Mutating a minibinder against a LysR family regulator

A valine on one of the target's helices lay at the heart of the starting interface, ringed by leucine and tyrosine side chains from the binder. The target was a LysR family transcriptional regulator from Burkholderiales, possibly a single domain of it, and the binder had 83 residues. All structures and binding outcomes here were computed, and none was measured.

Target sequence: MELRHLRYFVAVAEELNFRRAAERVHIDQTPLSRTIRDLEEQWGVTLFVRAPRRLELTPAGIKLLVHARSLLIRLERTRCQVPPVCKHAS

Starting binder: GSWEELRRIMRRAAKEERYRRLVREGGFSEEEVERIIDFMIRELREAGYDPDDPEIMLDLFRIALKTFGRQKARARREAEAAQ

A model of the two together, with the target as the first chain:
Amino acid sequence: MELRHLRYFVAVAEELNFRRAAERVHIDQTPLSRTIRDLEEQWGVTLFVRAPRRLELTPAGIKLLVHARSLLIRLERTRCQVPPVCKHAS
Amino acid sequence: GSWEELRRIMRRAAKEERYRRLVREGGFSEEEVERIIDFMIRELREAGYDPDDPEIMLDLFRIALKTFGRQKARARREAEAAQ
């Protein structure tokens, strides 16, 4: 599982709209949708429910969102803590 | 501790304030809301979230309420249509 794919999943899960998620992560809607489908197939899990008028998460999707957000937050914090980025003068 | 405080904050958000509309729209019983809170707290703890910074966890709770509510409403409509 690539980090980029996790970022795409989080965007889709939070926006619940492929167009807005694609804009957020700066790619086209078609490759974004394909990435989500590939992720579901690779893991053998349904993360989103197809609905006539809107995209919905499954319970598995909520669980993945919780853990994916935590991972991304921890990675961001680690980046800020790696020398020499810490503002010594402060 | 801090996780018990977060649980109280989620209850208040669901019953009295911030997310009351989502709970009403989802048609959740009080018991169902408690099960969602239990699920969320368990997952948030396991994922290593900081209970002293509740805003992101409350946003995830909002998404969960919205998601489970829509799922429940759709399942009800499908069951009625099948009669």

That valine was the target's Val66, which formed a hydrophobic patch with Ile62 and Leu65. The binder covered it with helices 3 and 4 and the loop between them, while helix 4 continued toward a target strand carrying Arg54, Glu56 and Leu57. Each step mutated the current lead, initially this starting binder, and was compared with it.

The p.Met40Tyr + p.Arg77Gln variant showed much poorer predicted binding. The binder's Met40, in helix 3, had grazed the target's Ile62 and Val66, while its Arg77, in helix 4, had no steady partner. The variant could not be docked with confidence. A rigid ring may have crowded the patch, but the two mutations were not separated.

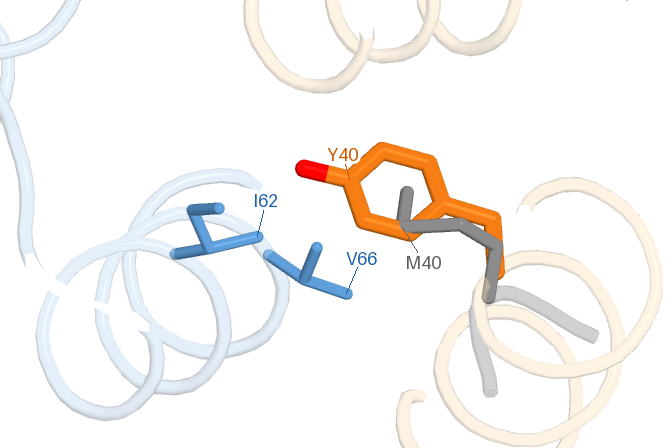
The p.Met40Tyr mutation near the target's Ile62 and Val66, with the old side chain gray, the new one orange and target residues blue. Here and below, any dashes link polar atoms that lie close in one sampled model; the discussion ignores those that don't recur across predictions.

For p.Met40Glu + p.Arg70Lys, the computed verdict was strongly unfavorable, and no reliable pose emerged. The binder's Arg70, in helix 4, had lain against the target's Glu56 and the like-charged Arg54. Lysine retained that charge, and glutamate at 40 brought another toward a hydrophobic surface. Either could have been costly.

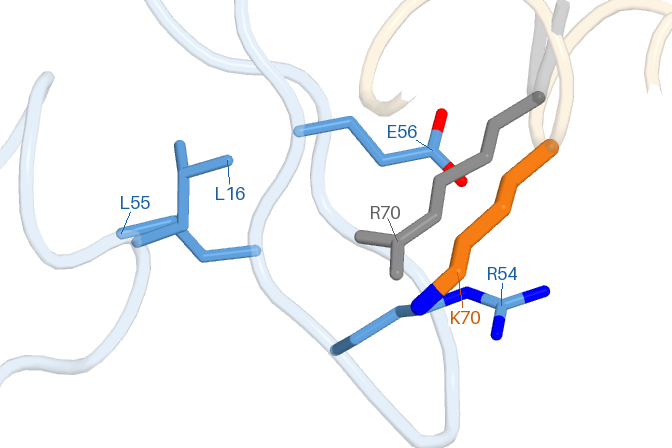
Overlay of p.Arg70Lys with the target's Leu16, Arg54, Leu55 and Glu56.

With p.Thr67Ser + p.Arg70Tyr, predicted engagement improved, and the variant became the current lead. In helix 4, the binder's Thr67 had rested on the target's Ile62, whereas Ser67 met the target's Leu57 and hydrogen-bonded to its backbone. The binder's Tyr70 still lay against Arg54 and Glu56, now without a positive charge. Elsewhere, its Phe39 reached the target's Ile62, its Ile63 reached Glu14, and its Gln71 bonded to the Leu57 backbone. A closer fit and relief of repulsion were both plausible, so the credit was shared.

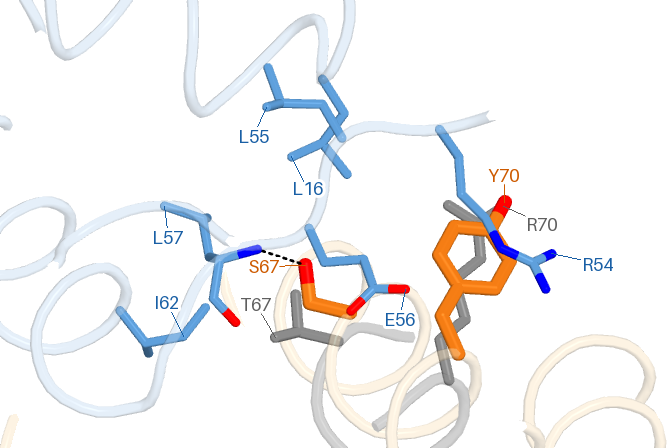
The p.Thr67Ser + p.Arg70Tyr mutations among the target's Leu16, Arg54, Glu56, Leu57 and Ile62.

In the p.Ser67Phe + p.Tyr70Lys variant, the modelled association was far weaker than in the current lead, with no dependable pose. The binder lost the hydroxyl that had bonded to the target's Leu57 and regained a positive charge at the position facing Arg54. Both changes may have contributed.

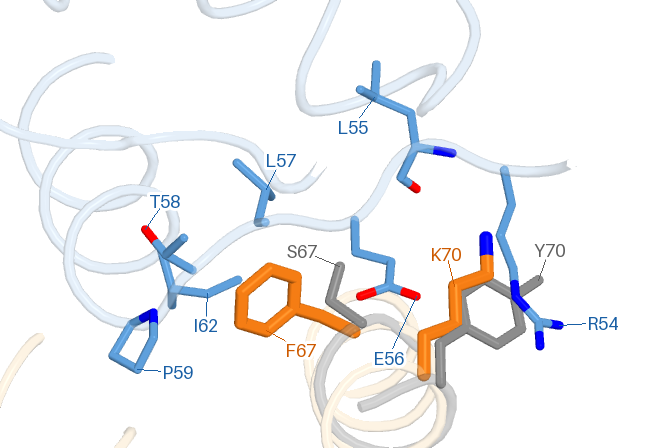
Overlay of p.Ser67Phe + p.Tyr70Lys along the target's Arg54 to Pro59 and Ile62.

On p.Glu43Asp + p.Glu46Asn, predicted binding suffered badly. In helix 3, the binder's Glu43 had leaned on the target's Lys63 and hydrogen-bonded to His67, which its Glu46 brushed. The binder now adopted a different pose, with Asp43 skimming the target's Met1 and Leu3 and Asn46 lacking a stable contact. Both replacements are shorter and less suited to a helix, which may have unsettled this edge.

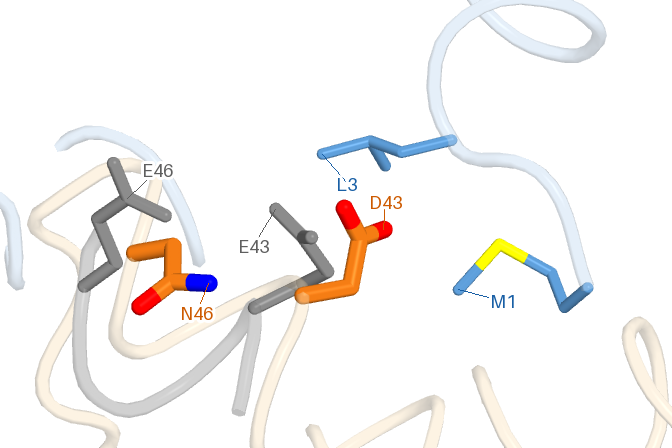
Overlay of p.Glu43Asp + p.Glu46Asn with the target's Met1 and Leu3.

After p.Glu43Gly + p.Ala64Gln, modelled binding moved sharply downward. Glycine removed the side chain that had met the target's Lys63 and His67, and glutamine enlarged a helix 4 position resting on its Ile62. The pose changed, leaving the binder's Gly43 just within reach of the target's Leu3 and its Gln64 bonded to the Met1 backbone. A hydrogen bond in a different pose said little about the original site.

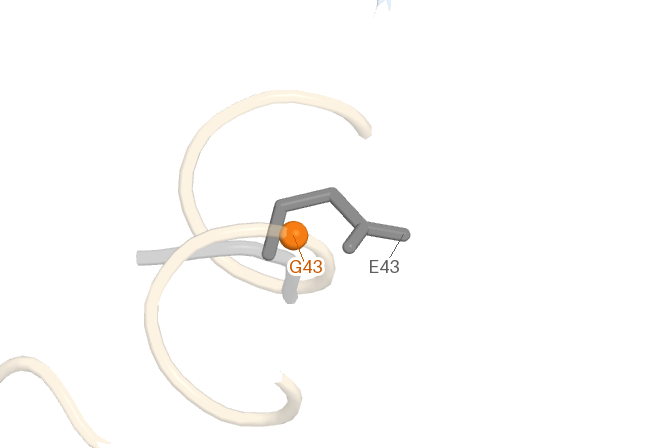
Overlay of p.Glu43Gly, with no target residue close enough to draw.

The p.Ser67Lys variant showed far poorer predicted binding and could not be placed reliably. This single mutation isolated the binder's position 67. Serine had tucked against the target's Leu57 backbone, where a long, charged side chain probably had too little room.

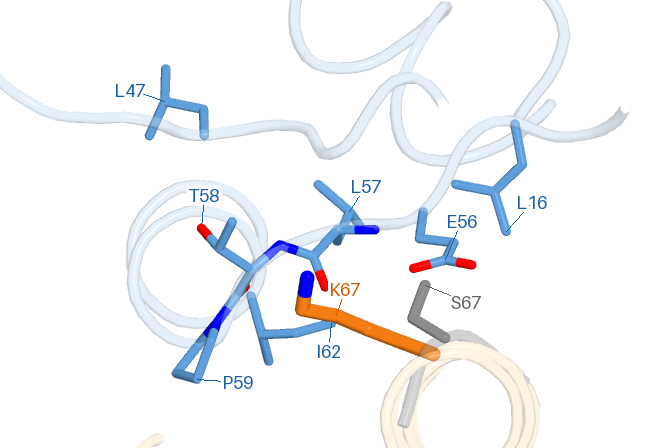
Overlay of p.Ser67Lys among the target's Leu16, Glu56, Leu57 and Ile62.

For p.Ala75Glu, the computed verdict was favorable, and this variant became the current lead, retaining Ser67 and Tyr70. Neither residue at this helix 4 position held a steady target contact, so the contacts did not directly explain the gain. The interface did shift: the binder's Glu43 gained the target's Val66, its Ser67 traded packing on Leu57 for Leu16 while keeping the backbone bond, and its Lys66 approached the like-charged Arg20. Its Phe68 left the target's Pro59, and its Gln71 lost the bond to Leu57.

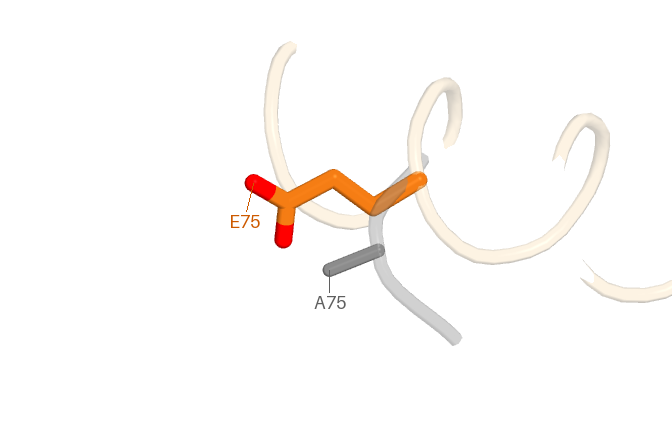
The p.Ala75Glu mutation, with no target residue close enough to draw.

With p.Glu46Gln, predicted engagement was comparable to the current lead, which was kept. The binder's Glu46 had packed against the target's His67, and glutamine touched it only lightly. Neither the charge nor close packing seemed essential there.

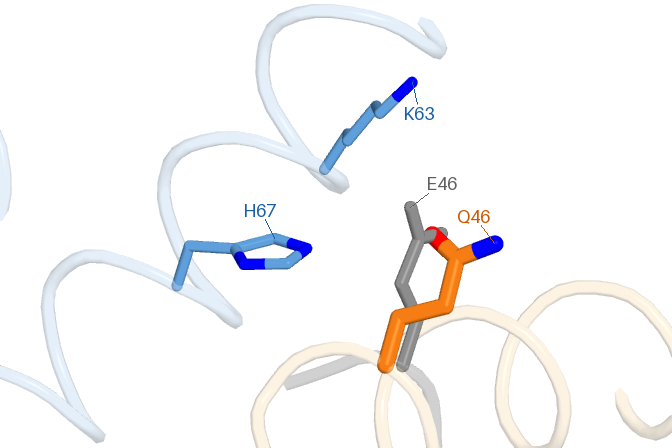
The p.Glu46Gln mutation beside the target's Lys63 and His67.

In the p.Glu43Ile + p.Tyr70Glu variant, the modelled association was much weaker, and no trustworthy pose was found. The binder's Glu43 had covered the target's Lys63 and Val66. Its Tyr70 had spread across Leu16, Arg54 and Glu56, hydrogen-bonding to Arg54. Glutamate offered less surface and could have repelled Glu56, although isoleucine's share of the loss was unresolved.

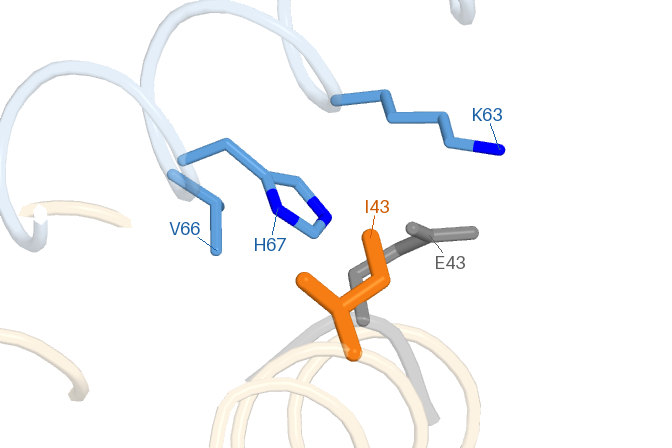
Overlay of p.Glu43Ile with the target's Lys63, Val66 and His67.

On p.Ala64Gln alone, predicted binding fell steeply. The binder's Ala64 had only brushed the target's Ile62, yet glutamine again gave a different pose and bonded to the target's Met1 backbone. This mutation could therefore have explained the earlier loss with Gly43. A light contact may still mark a space too tight for a larger residue.

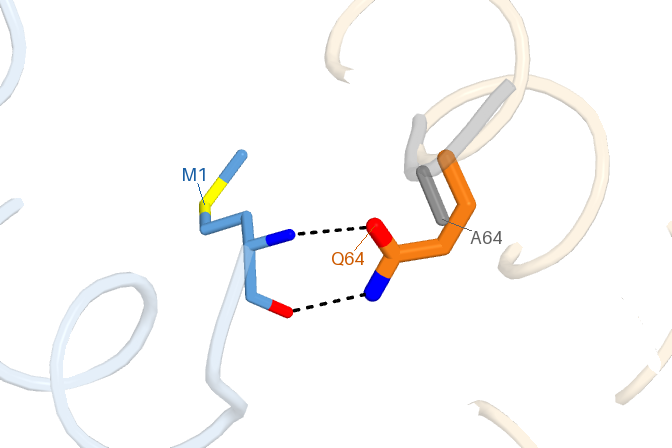
Overlay of p.Ala64Gln with the target's Met1.

After p.Tyr49Phe + p.Tyr70Glu, modelled binding dropped a long way, leaving no credible pose. The binder's Tyr49, in the loop, had packed against the target's Val66 and Ser70 and hydrogen-bonded to their backbone. Phenylalanine kept the ring but lacked the hydroxyl. Its cost could not be separated from that of removing the binder's Tyr70 from Arg54 and Glu56.

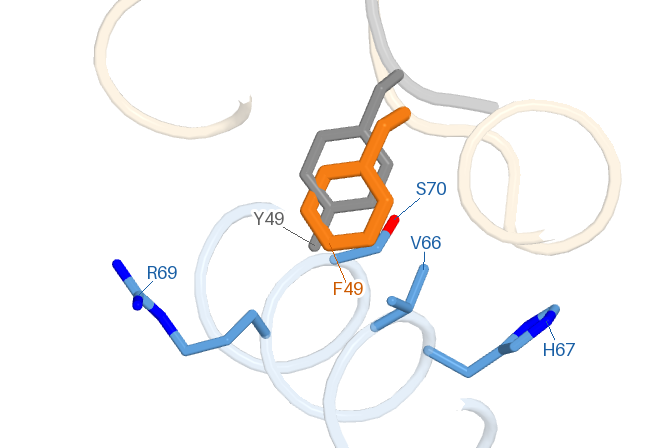
Overlay of p.Tyr49Phe with the target's Val66, His67, Arg69 and Ser70.

The p.Ser67Phe variant showed much poorer predicted binding and no settled placement, even with the binder's Tyr70 intact. Serine had fitted against the target's Leu16 and the Leu57 backbone. Since both a hydrophobic ring and lysine were disfavored here, bulk and the missing hydroxyl were likelier causes than charge.

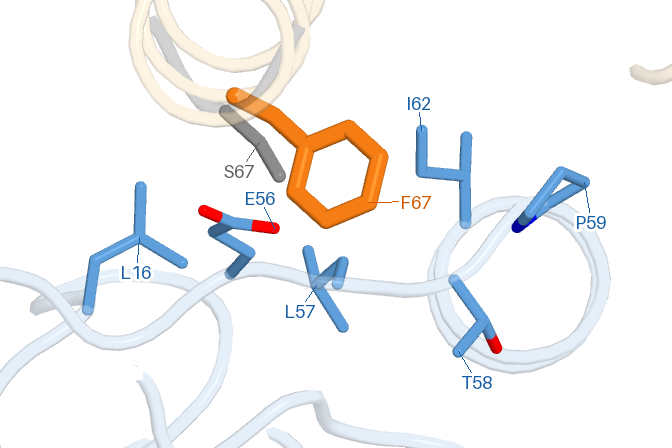
Overlay of p.Ser67Phe among the target's Leu16, Glu56, Leu57 and Ile62.

For p.Glu43Val + p.Ile56Tyr, the computed verdict was neutral, and the current lead stayed. The binder's Val43 packed against the target's Lys63 and Val66 as glutamate had, suggesting that the charge was dispensable. In helix 4, the binder's Ile56 had met the target's Arg69 and Ile73, while tyrosine kept only Ile73. The binder's Met40 also settled onto the target's Ile62. Tolerance of valine pointed to Glu70 as the likelier problem in the earlier Ile43 variant.

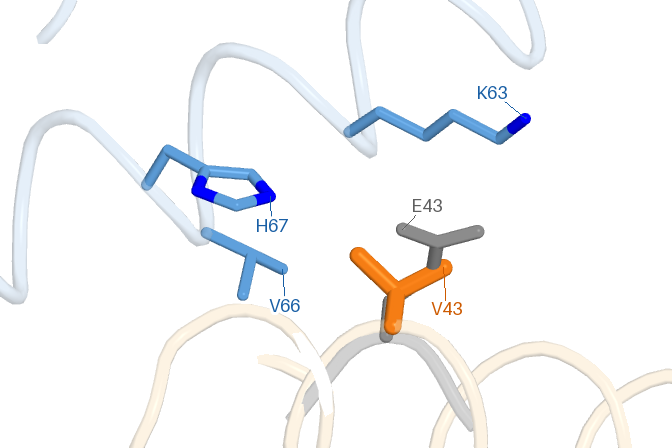
The p.Glu43Val mutation beside the target's Lys63, Val66 and His67.

With p.Ile56Gln + p.Tyr70Glu, predicted engagement was greatly reduced. The binder's polar Gln56 merely skimmed the target's Arg69 and Ile73. Its Glu70 still lay against Arg54 and Glu56 but lost Leu16 and the hydrogen bond to Arg54. Packing also disappeared between the binder's Glu43, Ser67 and Arg77 and the target's Val66, Leu16 and Arg53, respectively, while Arg77 neared the like-charged Arg54. Every Glu70 variant had fared badly, though each carried a second mutation.

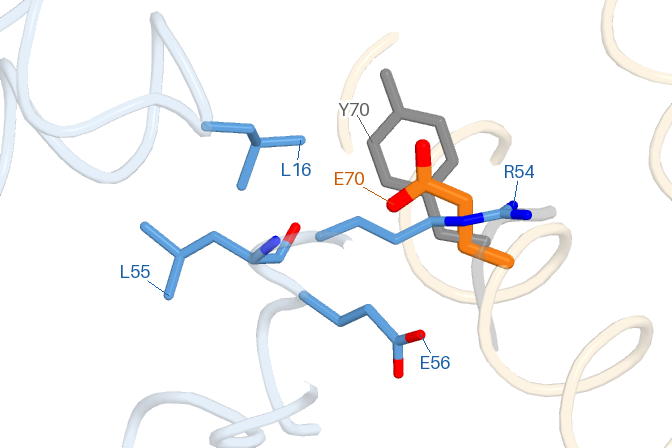
The p.Tyr70Glu mutation beside the target's Leu16, Arg54, Leu55 and Glu56.

In the p.Met40Leu + p.Arg74Lys variant, the modelled association was far weaker. The binder's Leu40 grazed the target's Ile62 and Val66 just as methionine had. In helix 4, however, its Arg74 had formed a salt bridge with the target's Glu56, and lysine found no steady partner. The binder's Phe68 replaced Phe39 against the target's Pro59, and its Ser67 left Leu16. Losing arginine's reach was the likelier cause, though it was not tested alone.

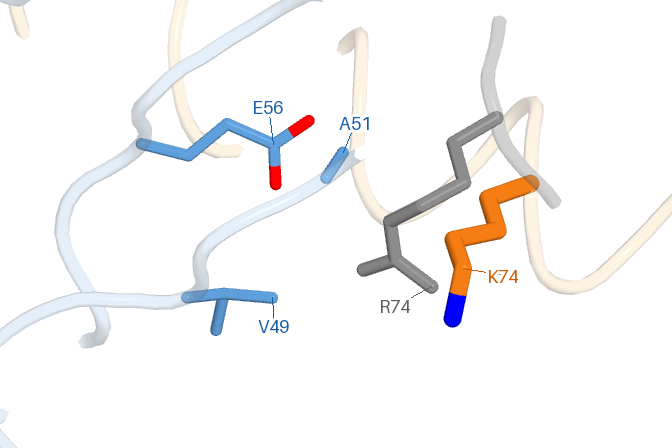
The p.Arg74Lys mutation near the target's Val49, Ala51 and Glu56.

On p.Ile63Ala + p.Ser67Gly, predicted binding suffered heavily. The binder's Ile63, in helix 4, had packed against the target's Glu14 and Leu65, whereas alanine only brushed Leu57 and Ile62. Glycine at 67 lost the Leu16 packing and the Leu57 backbone bond. Neighboring contacts shifted too, with the binder's Tyr70 reaching the target's Val49 and its Glu43 leaving Val66. Together, the smaller residues probably left the interface underfilled.

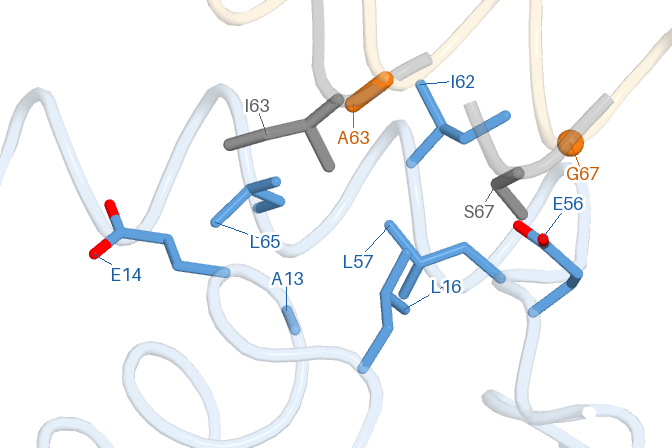
The p.Ile63Ala + p.Ser67Gly mutations among the target's Glu14, Leu16, Leu57, Ile62 and Leu65.

The best design overall carried p.Thr67Ser + p.Arg70Tyr + p.Ala75Glu. It was predicted to bind far better than the starting binder, with a confidently modelled interface.

Final binder: GSWEELRRIMRRAAKEERYRRLVREGGFSEEEVERIIDFMIRELREAGYDPDDPEIMLDLFRIALKSFGYQKARERREAEAAQ

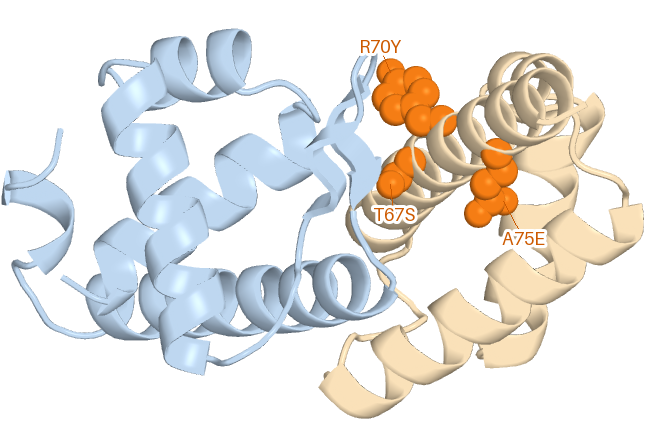
The whole final complex, with the target pale blue, the binder pale orange and the mutated side chains as orange spheres.

The predictions favored a binder that covered the target's hydrophobic helix face, from Ile62 to Ile73, with Phe39, Leu44, Tyr49, Ile56, Leu60, Ile63 and Phe68, although several of these were never varied. Backbone hydrogen bonds from the binder's Ala47 and Gly48 secured the edge at the target's Ser70 and Arg74. Along the target's strand, they favored a small hydroxyl at binder position 67 for the Leu57 backbone, an uncharged tyrosine at 70 across Leu16, Arg54 and Glu56, and an arginine at 74 reaching Glu56. Alanine suited binder position 64, and glutamate at 75 helped without a steady contact. Glutamine at 46, and valine at 43 together with tyrosine at 56, were tolerated.

The predictions argued most clearly against bulky residues at binder positions 64 and 67. On the weaker evidence of paired mutations, they also disfavored a charge at 70, lysine at 74, aspartate or glycine at 43, and shrinking 63 and 67 together.